The target is a DUF2218 domain-containing protein, possibly a single domain of it: MGMISASNAVRTATGMIRRLKPGYRLELLSFKKDRSVTITRLGPGSLVVAEAGFEHHRWEVGEDEALRLLRDAIDREFPRSHQLRFSVRQDAGAE

The starting binder is a 117-residue nanobody: QVQLQESGGGLVQPGGSLRLSCAASGFALSNRNSRWYRQAPGEEREFVAFINAGGDYINYADSVKGRFTISRDNGKNTLYLQMNSLKPEDTAVYFCVAGAKYRRASWGQGTQVTVSS

Predicted structure:
Amino acid sequence: MGMISASNAVRTATGMIRRLKPGYRLELLSFKKDRSVTITRLGPGSLVVAEAGFEHHRWEVGEDEALRLLRDAIDREFPRSHQLRFSVRQDAGAE
Amino acid sequence: QVQLQESGGGLVQPGGSLRLSCAASGFALSNRNSRWYRQAPGEEREFVAFINAGGDYINYADSVKGRFTISRDNGKNTLYLQMNSLKPEDTAVYFCVAGAKYRRASWGQGTQVTVSS
């Protein structure tokens, strides 16, 4: 469990996602943990992007679209955050 | 209506084998990325195996690699998990999961696998 700068969140998360093992997910959380953006890698070109907070979305898409959706989800869910919590863990399956 | 039904679970001794089946109805498995997850008592669910819609990419969790094989029979619209060299650590409820773009994934109810002496 770590912290990242919100201003660097897209760049930092992109690097983490490119190294993400299949079956693992990156979670980004607000400080209060009441909003989240989660990226799961299932395989090359197969990612799940999930958003839970001000909005609720789930996308199963390729890597390029996942990174675009990630940027949009971070902007929606963390508009006033200075820092975000992050973790990389085994995927538990999003509903 | 989209449904997934798992079968083939049971009690088996360490070193034994089981084959899990997951019959899909209401959609074609060849159009969905499909996967298996498992959940041991007191644990979070964990990824086990993945097969993409095209059938040309397959991946496994490190803990099952070399022992488990995911496969799909499109003619029967059924996903399989062949489990060999079973260990007590493999004891869990196993869930079949079919992905969906822009929608929640479809989950089966699960089938219990128990590996015990």

Numbering runs sequentially along each chain and follows no antibody scheme. All structures are predicted, and every outcome is a computed rating of the interface, untested by experiment.

The site spans target strand residues G23 to R25, L42, G43, S46, V48 and R58 to V61. Around them lie loop residues P22 and P44, helix residues E65 and L69, and the tail from D91 to E95. The nanobody meets this surface with its three CDR loops and its framework, where Y37, R45, F47 and W107 hold the target's tail. Each design is compared with the parent sequence, meaning the best one so far.

## Design 1: N52->K

What happens when N52 in CDR2 becomes lysine? The modelled interface improves. The asparagine has no consistent partner, whereas the longer lysine hydrogen-bonds to the backbone of target P44. Elsewhere, binder E44 and R45 gain salt bridges to target R25 and E95, and binder Y102 gains contact with target V61. The extra reach probably helps anchor CDR2, and K52 joins the parent sequence.

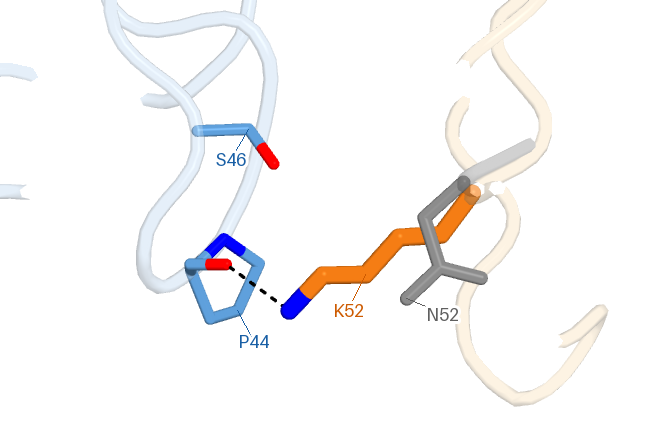
N52->K beside target P44 and S46, with the old side chain in gray, the new one in orange and target residues in blue. The close-ups each come from a single predicted structure, whose polar contacts are dashed; a bond that most other predictions lack is treated as absent in the text.

## Design 2: R35->V and R104->S

How does the binder fare with valine for R35 in CDR1 and serine for R104 in CDR3? It is a far poorer predicted binder, with no reliable placement on the target. In the parent sequence, R35 lies against target L42 and forms a salt bridge with target E60, despite the like charge of target R58 nearby. R104 rests against target E95. Both mutations remove length and positive charge near acidic residues, so their effects cannot be separated.

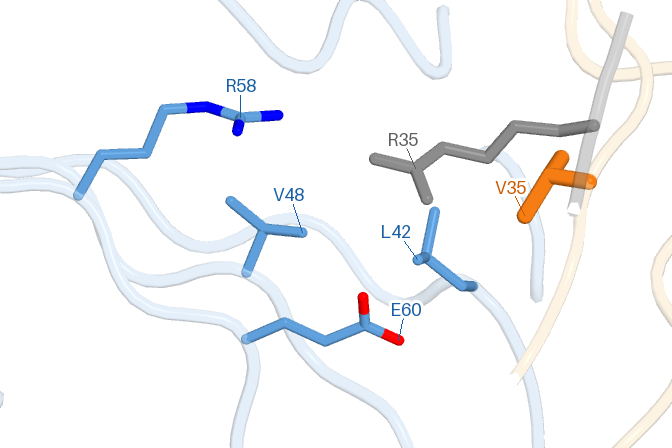
R35->V with target L42, V48, R58 and E60.

## Design 3: Y102->N

What does asparagine do in place of Y102 in CDR3? The mutation is computed to be unfavorable. The tyrosine lies across target W59, V61 and E65 and hydrogen-bonds to E65, while asparagine keeps only the W59 contact. Binder E44 and R45 also lose their salt bridges to target R25 and E95. The smaller side chain apparently leaves part of this patch uncovered, with nothing to compensate.

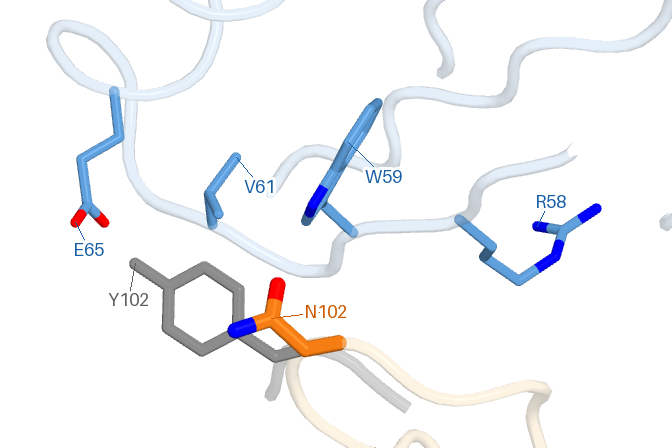
Y102->N with target R58, W59, V61 and E65.

## Design 4: F50->V

What follows when F50 in CDR2 becomes valine? The modelled interface deteriorates sharply. The phenylalanine ring makes a hydrophobic contact with target L42, and with valine the complex can no longer be predicted with confidence. Valine is also nonpolar, but it is short and branched, and may not fill the same space.

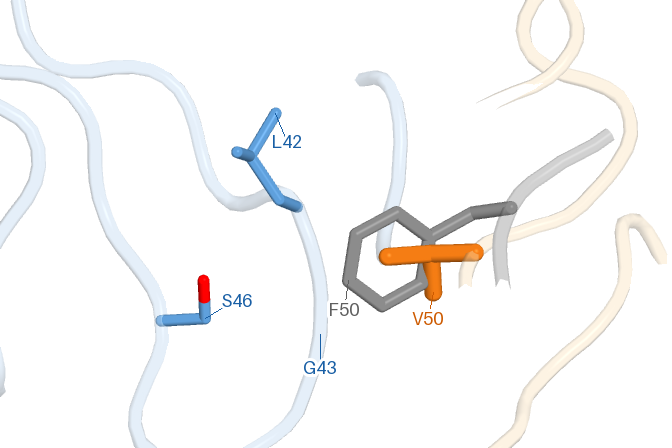
F50->V with target L42, G43 and S46.

## Design 5: N33->Y

How does tyrosine fare at N33 in CDR1? This design is far inferior by the score. The compact amide of N33 hydrogen-bonds to both target S46 and E60, and the tyrosine variant has no trustworthy binding position. A large ring plausibly crowds a spot suited to a small polar group.

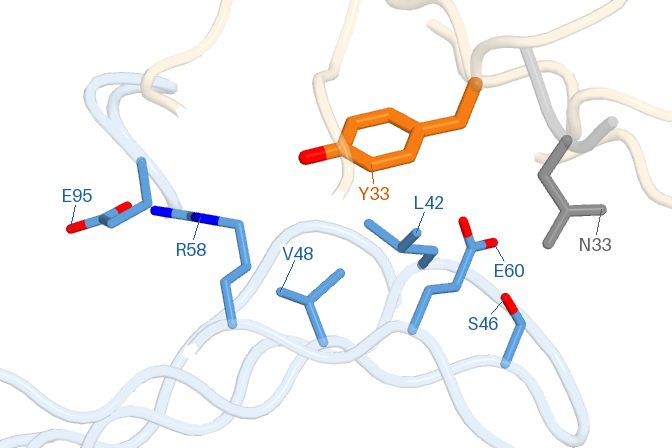
N33->Y with target L42, S46, V48, R58, E60 and E95.

## Design 6: F50->L

And if F50 becomes leucine? This mutation is computed to be strongly unfavorable, again leaving the placement uncertain. Leucine is closer to phenylalanine in size than valine is, so hydrophobicity alone seems insufficient. The shape of the flat ring against target L42 may be what matters.

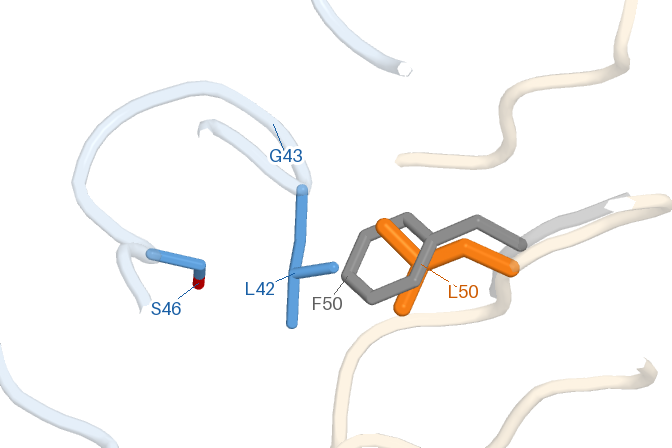
F50->L with target L42, G43 and S46.

## Design 7: K52->Q and A105->Y

What comes of glutamine at K52 in CDR2 together with tyrosine at A105 in CDR3? The design is about level by the score. Q52 keeps the hydrogen bond to the backbone of target P44 and adds one to target S46. Y105 leans on target R58, which alanine only grazes, and binder E44 gains a salt bridge to target R89.

The added contacts bring no net gain, though the two mutations could offset each other. The parent sequence keeps K52 and A105.

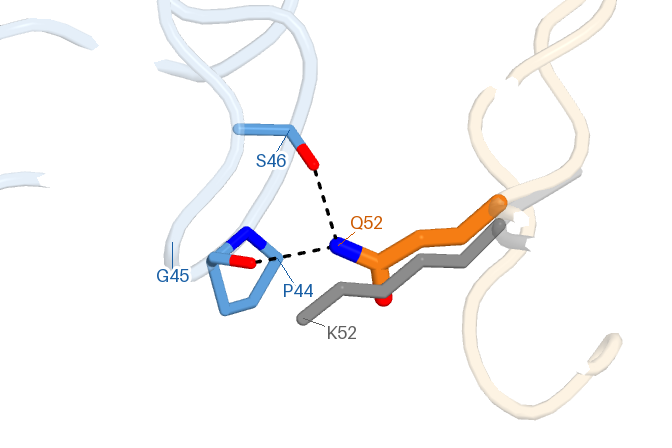
K52->Q with target P44, G45 and S46.

## Design 8: R35->E and F50->V

What is the effect of glutamate at R35 combined with valine at F50? The result is a much poorer predicted binder that finds no convincing position. Glutamate might suit the nearby target R58, but it would face a like charge in target E60, the arginine's salt-bridge partner. Since F50->V causes a similar collapse alone, the cost of reversing the charge is unknown.

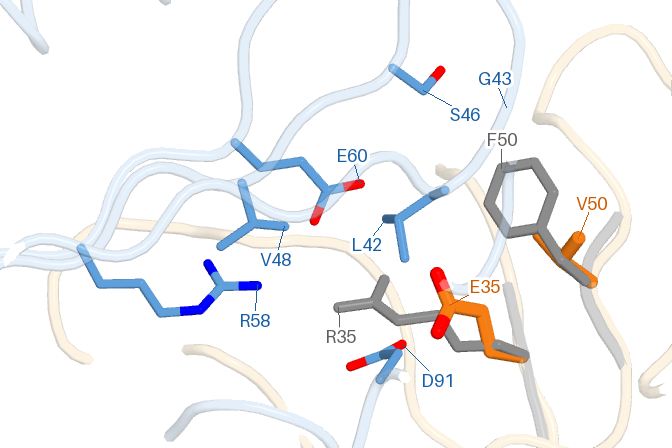
R35->E and F50->V, laid onto the earlier design's pose, with target L42, G43, S46, V48, R58, E60 and D91.

## Design 9: Y57->W

How does tryptophan fare at Y57 in CDR2? It gives a better predicted binder. Tyrosine covers target G43 and P44, and tryptophan keeps both while extending to target P22. Proline rings and the exposed backbone of glycine suit a broad aromatic face, which probably explains the gain, even though binder R45 loses its salt bridge to target E95. W57 joins K52 in the parent sequence.

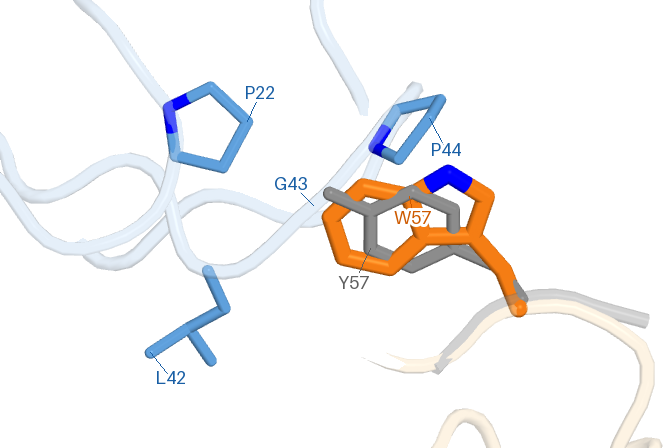
Y57->W with target P22, L42, G43 and P44.

## Design 10: R35->K and F50->V

What happens with lysine at R35 alongside valine at F50? The modelled interface deteriorates severely, and no dependable arrangement emerges. In the current parent sequence, R35 touches target L42 and forms salt bridges with target E60 and E95. Lysine preserves the charge, but the F50 ring is missing from L42, and that may be enough to explain the result. Whether lysine can replace arginine remains open.

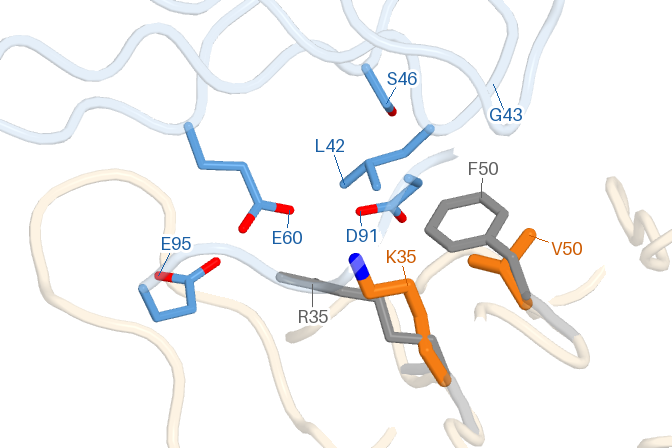
R35->K and F50->V, laid onto the earlier design's pose, with target L42, G43, S46, E60, D91 and E95.

## Design 11: Y102->P

What does proline do at Y102? The design is far inferior by the score, and its position on the target is unresolved. Proline removes the ring that covers target W59, V61 and E65, along with the hydroxyl that bonds to E65. It also restricts the CDR3 backbone. In this sequence, nothing appears to make up for the lost contacts.

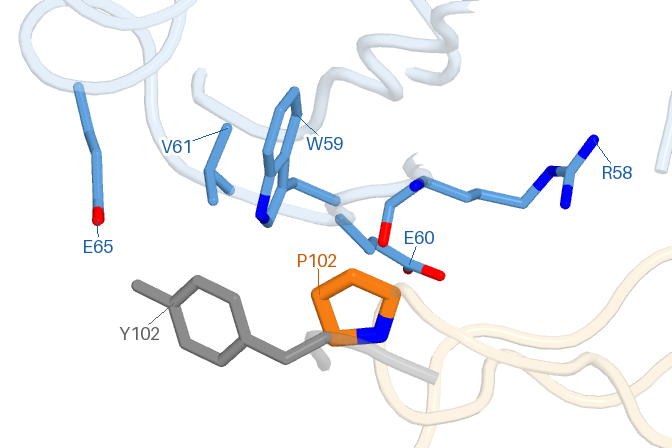
Y102->P, laid onto the earlier design's pose, with target R58, W59, E60, V61 and E65.

## Design 12: K101->G

What follows when K101 in CDR3 becomes glycine? The mutation is computed to be highly unfavorable. The lysine only brushes target E60, and glycine actually gains a backbone-to-backbone hydrogen bond with it. However, binder Y102 loses its side-on contact with target E65, and binder E44 loses both target R25 and A92. The local contacts do not explain so large a drop; glycine may loosen the loop.

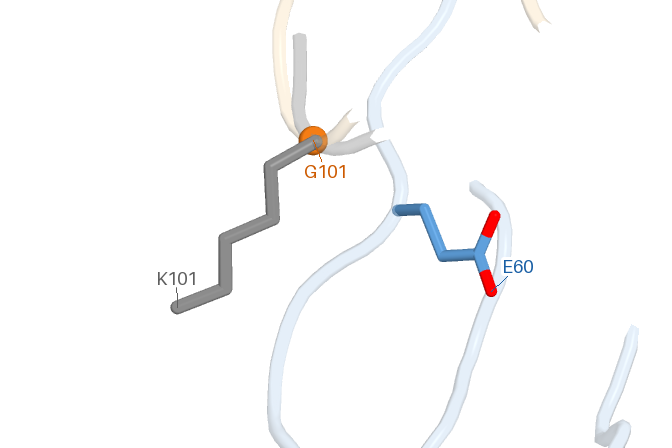
K101->G with target E60.

## Design 13: F50->W and N59->W

How do tryptophans at both F50 and N59 in CDR2 fare? They give a much poorer predicted binder, with no credible docking. In the parent sequence, F50 meets target L42, and binder N59 hydrogen-bonds to the backbone of target P22. Two bulky rings near binder W57 may overcrowd this face, but neither mutation is tested alone.

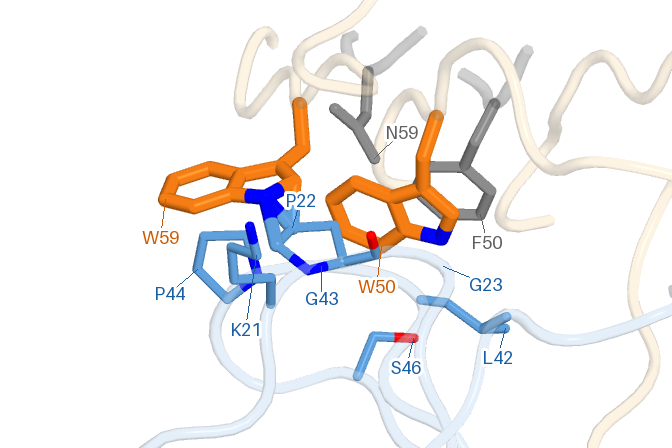
F50->W and N59->W with target K21, P22, G23, L42, G43, P44 and S46.

## Design 14: N33->Y and Y102->W

What happens with tyrosine at N33 and tryptophan at Y102? The modelled interface deteriorates greatly, and the binder's placement is in doubt. The pair replaces the amide that bonds to target S46 and E60 and the hydroxyl that bonds to target E65. N33->Y is already very costly by itself, so this says little about tryptophan at 102.

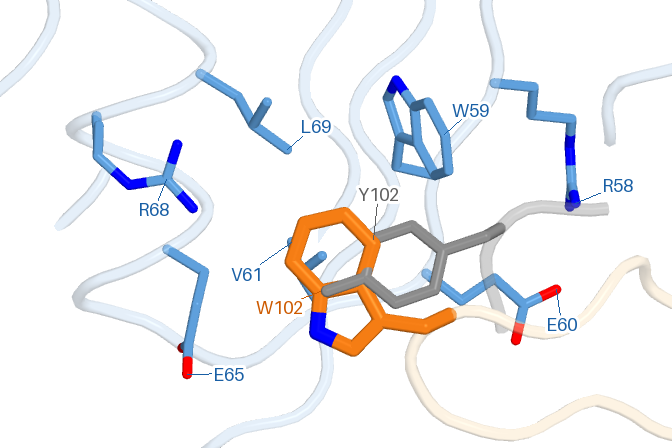
Y102->W with target R58, W59, E60, V61, E65, R68 and L69.

## Design 15: G99->S and Y102->P

What comes of serine at G99 together with proline at Y102, both in CDR3? The pair is computed to be favorable. Glycine scarcely reaches target E60, whereas serine hydrogen-bonds to it, and binder N33 gives up its own bond to E60. P102 has no lasting target contact. Instead, binder R103 lies against target W59, pairs backbone to backbone with target E60 and forms a salt bridge with target E65.

R103 thus takes over much of the tyrosine's role. Because Y102->P alone is very costly in the same parent sequence, serine makes the difference, perhaps by steadying a new loop arrangement. Whether serine helps without proline is untested. Both mutations join the parent sequence.

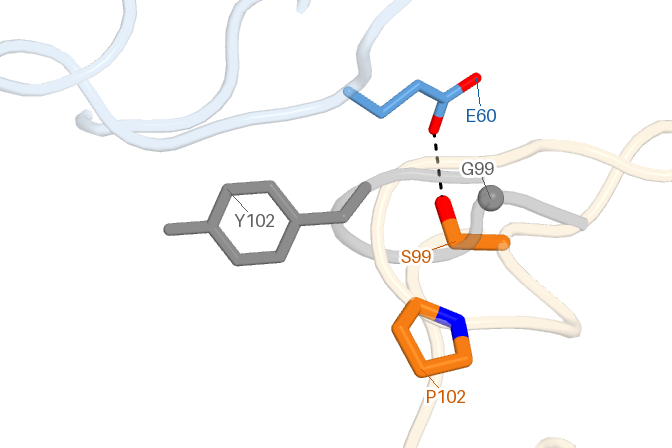
G99->S and Y102->P with target E60, showing the old binder laid onto the new pose.

## Design 16: R32->Q

How does glutamine fare at R32 in CDR1? This design is inferior by the score. Neither residue makes a persistent contact with the target, so the contacts offer no explanation. An indirect effect on loop shape or overall charge is possible.

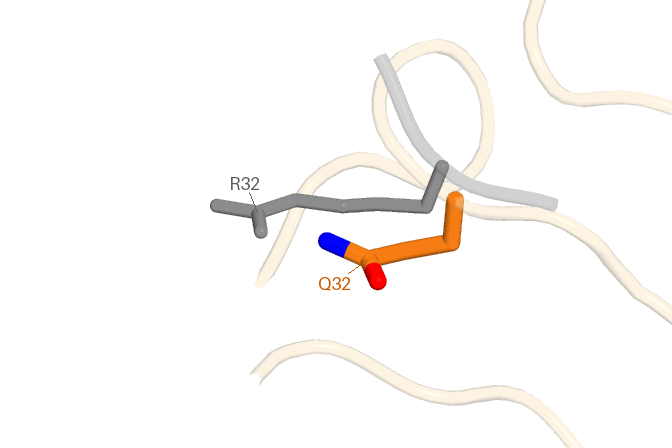
R32->Q, with no target residue close enough to be drawn.

## Design 17: F50->W and N59->S

What is the effect of tryptophan at F50 paired with serine at N59? The combination is computed to be strongly unfavorable. W50 touches target G43 and S46 as well as L42. S59 rests against target P22, and its hydrogen bond goes to the backbone of target L42 instead of P22.

The binder shifts. Its N33 switches from target S46 to E60, its F47 reaches target P22, and its D62 pairs with target K21. Meanwhile, binder R35 and E44 lose their salt bridges to target E60 and R25. The shift seems to cost more than the new contacts return, though neither mutation can be singled out.

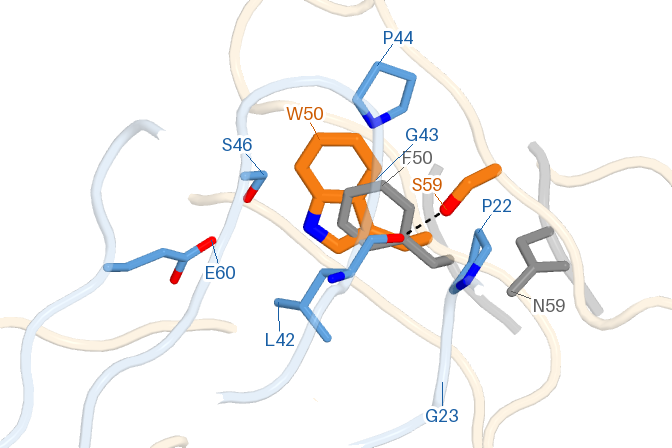
F50->W and N59->S with target P22, G23, L42, G43, P44, S46 and E60.

## The resulting sequence

Design 15 is the best overall, carrying N52->K, Y57->W, G99->S and Y102->P. It is a far better predicted binder than the starting nanobody, and its interface is modelled with confidence.

Its sequence is: QVQLQESGGGLVQPGGSLRLSCAASGFALSNRNSRWYRQAPGEEREFVAFIKAGGDWINYADSVKGRFTISRDNGKNTLYLQMNSLKPEDTAVYFCVASAKPRRASWGQGTQVTVSS

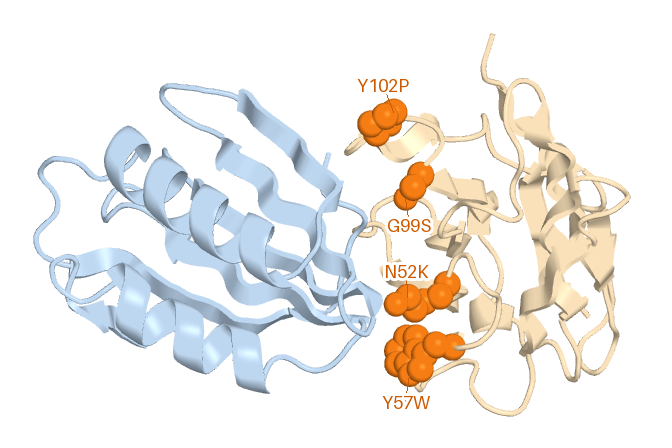
The whole final complex, with the target in pale blue, the binder in pale orange and side chains that differ from the start as orange spheres.

## What this target wants

On the CDR2 side, the predictions favor phenylalanine at binder position 50 against target L42, and a broad tryptophan at 57 over target P22, G43 and P44. They also favor a long hydrogen-bond donor at 52 that reaches the P44 backbone. Small polar residues complete this area, with binder N33 bonding to target S46 and binder N59 to the target P22 backbone.

Target E60 takes polar partners: a salt bridge from binder R35, a hydrogen bond from S99 and backbone pairing from R103. The neighboring target W59 and E65 are best served by binder Y102 or, when S99 and P102 come together, by R103. Framework residues Y37, E44, R45, F47 and W107 hold target G23, R25 and D91 to G93, although their roles are not tested by mutation.

The predictions argue against valine or leucine at binder position 50, tyrosine at 33, glycine at 101, glutamine at 32, and asparagine or proline at 102 as a lone change. Keeping R35 and N59 is the cautious choice, since they are only replaced alongside other mutations. Added contacts are not enough by themselves: the favored mutations extend the interface while preserving the F50 contact with target L42 and the R35 salt bridge to target E60.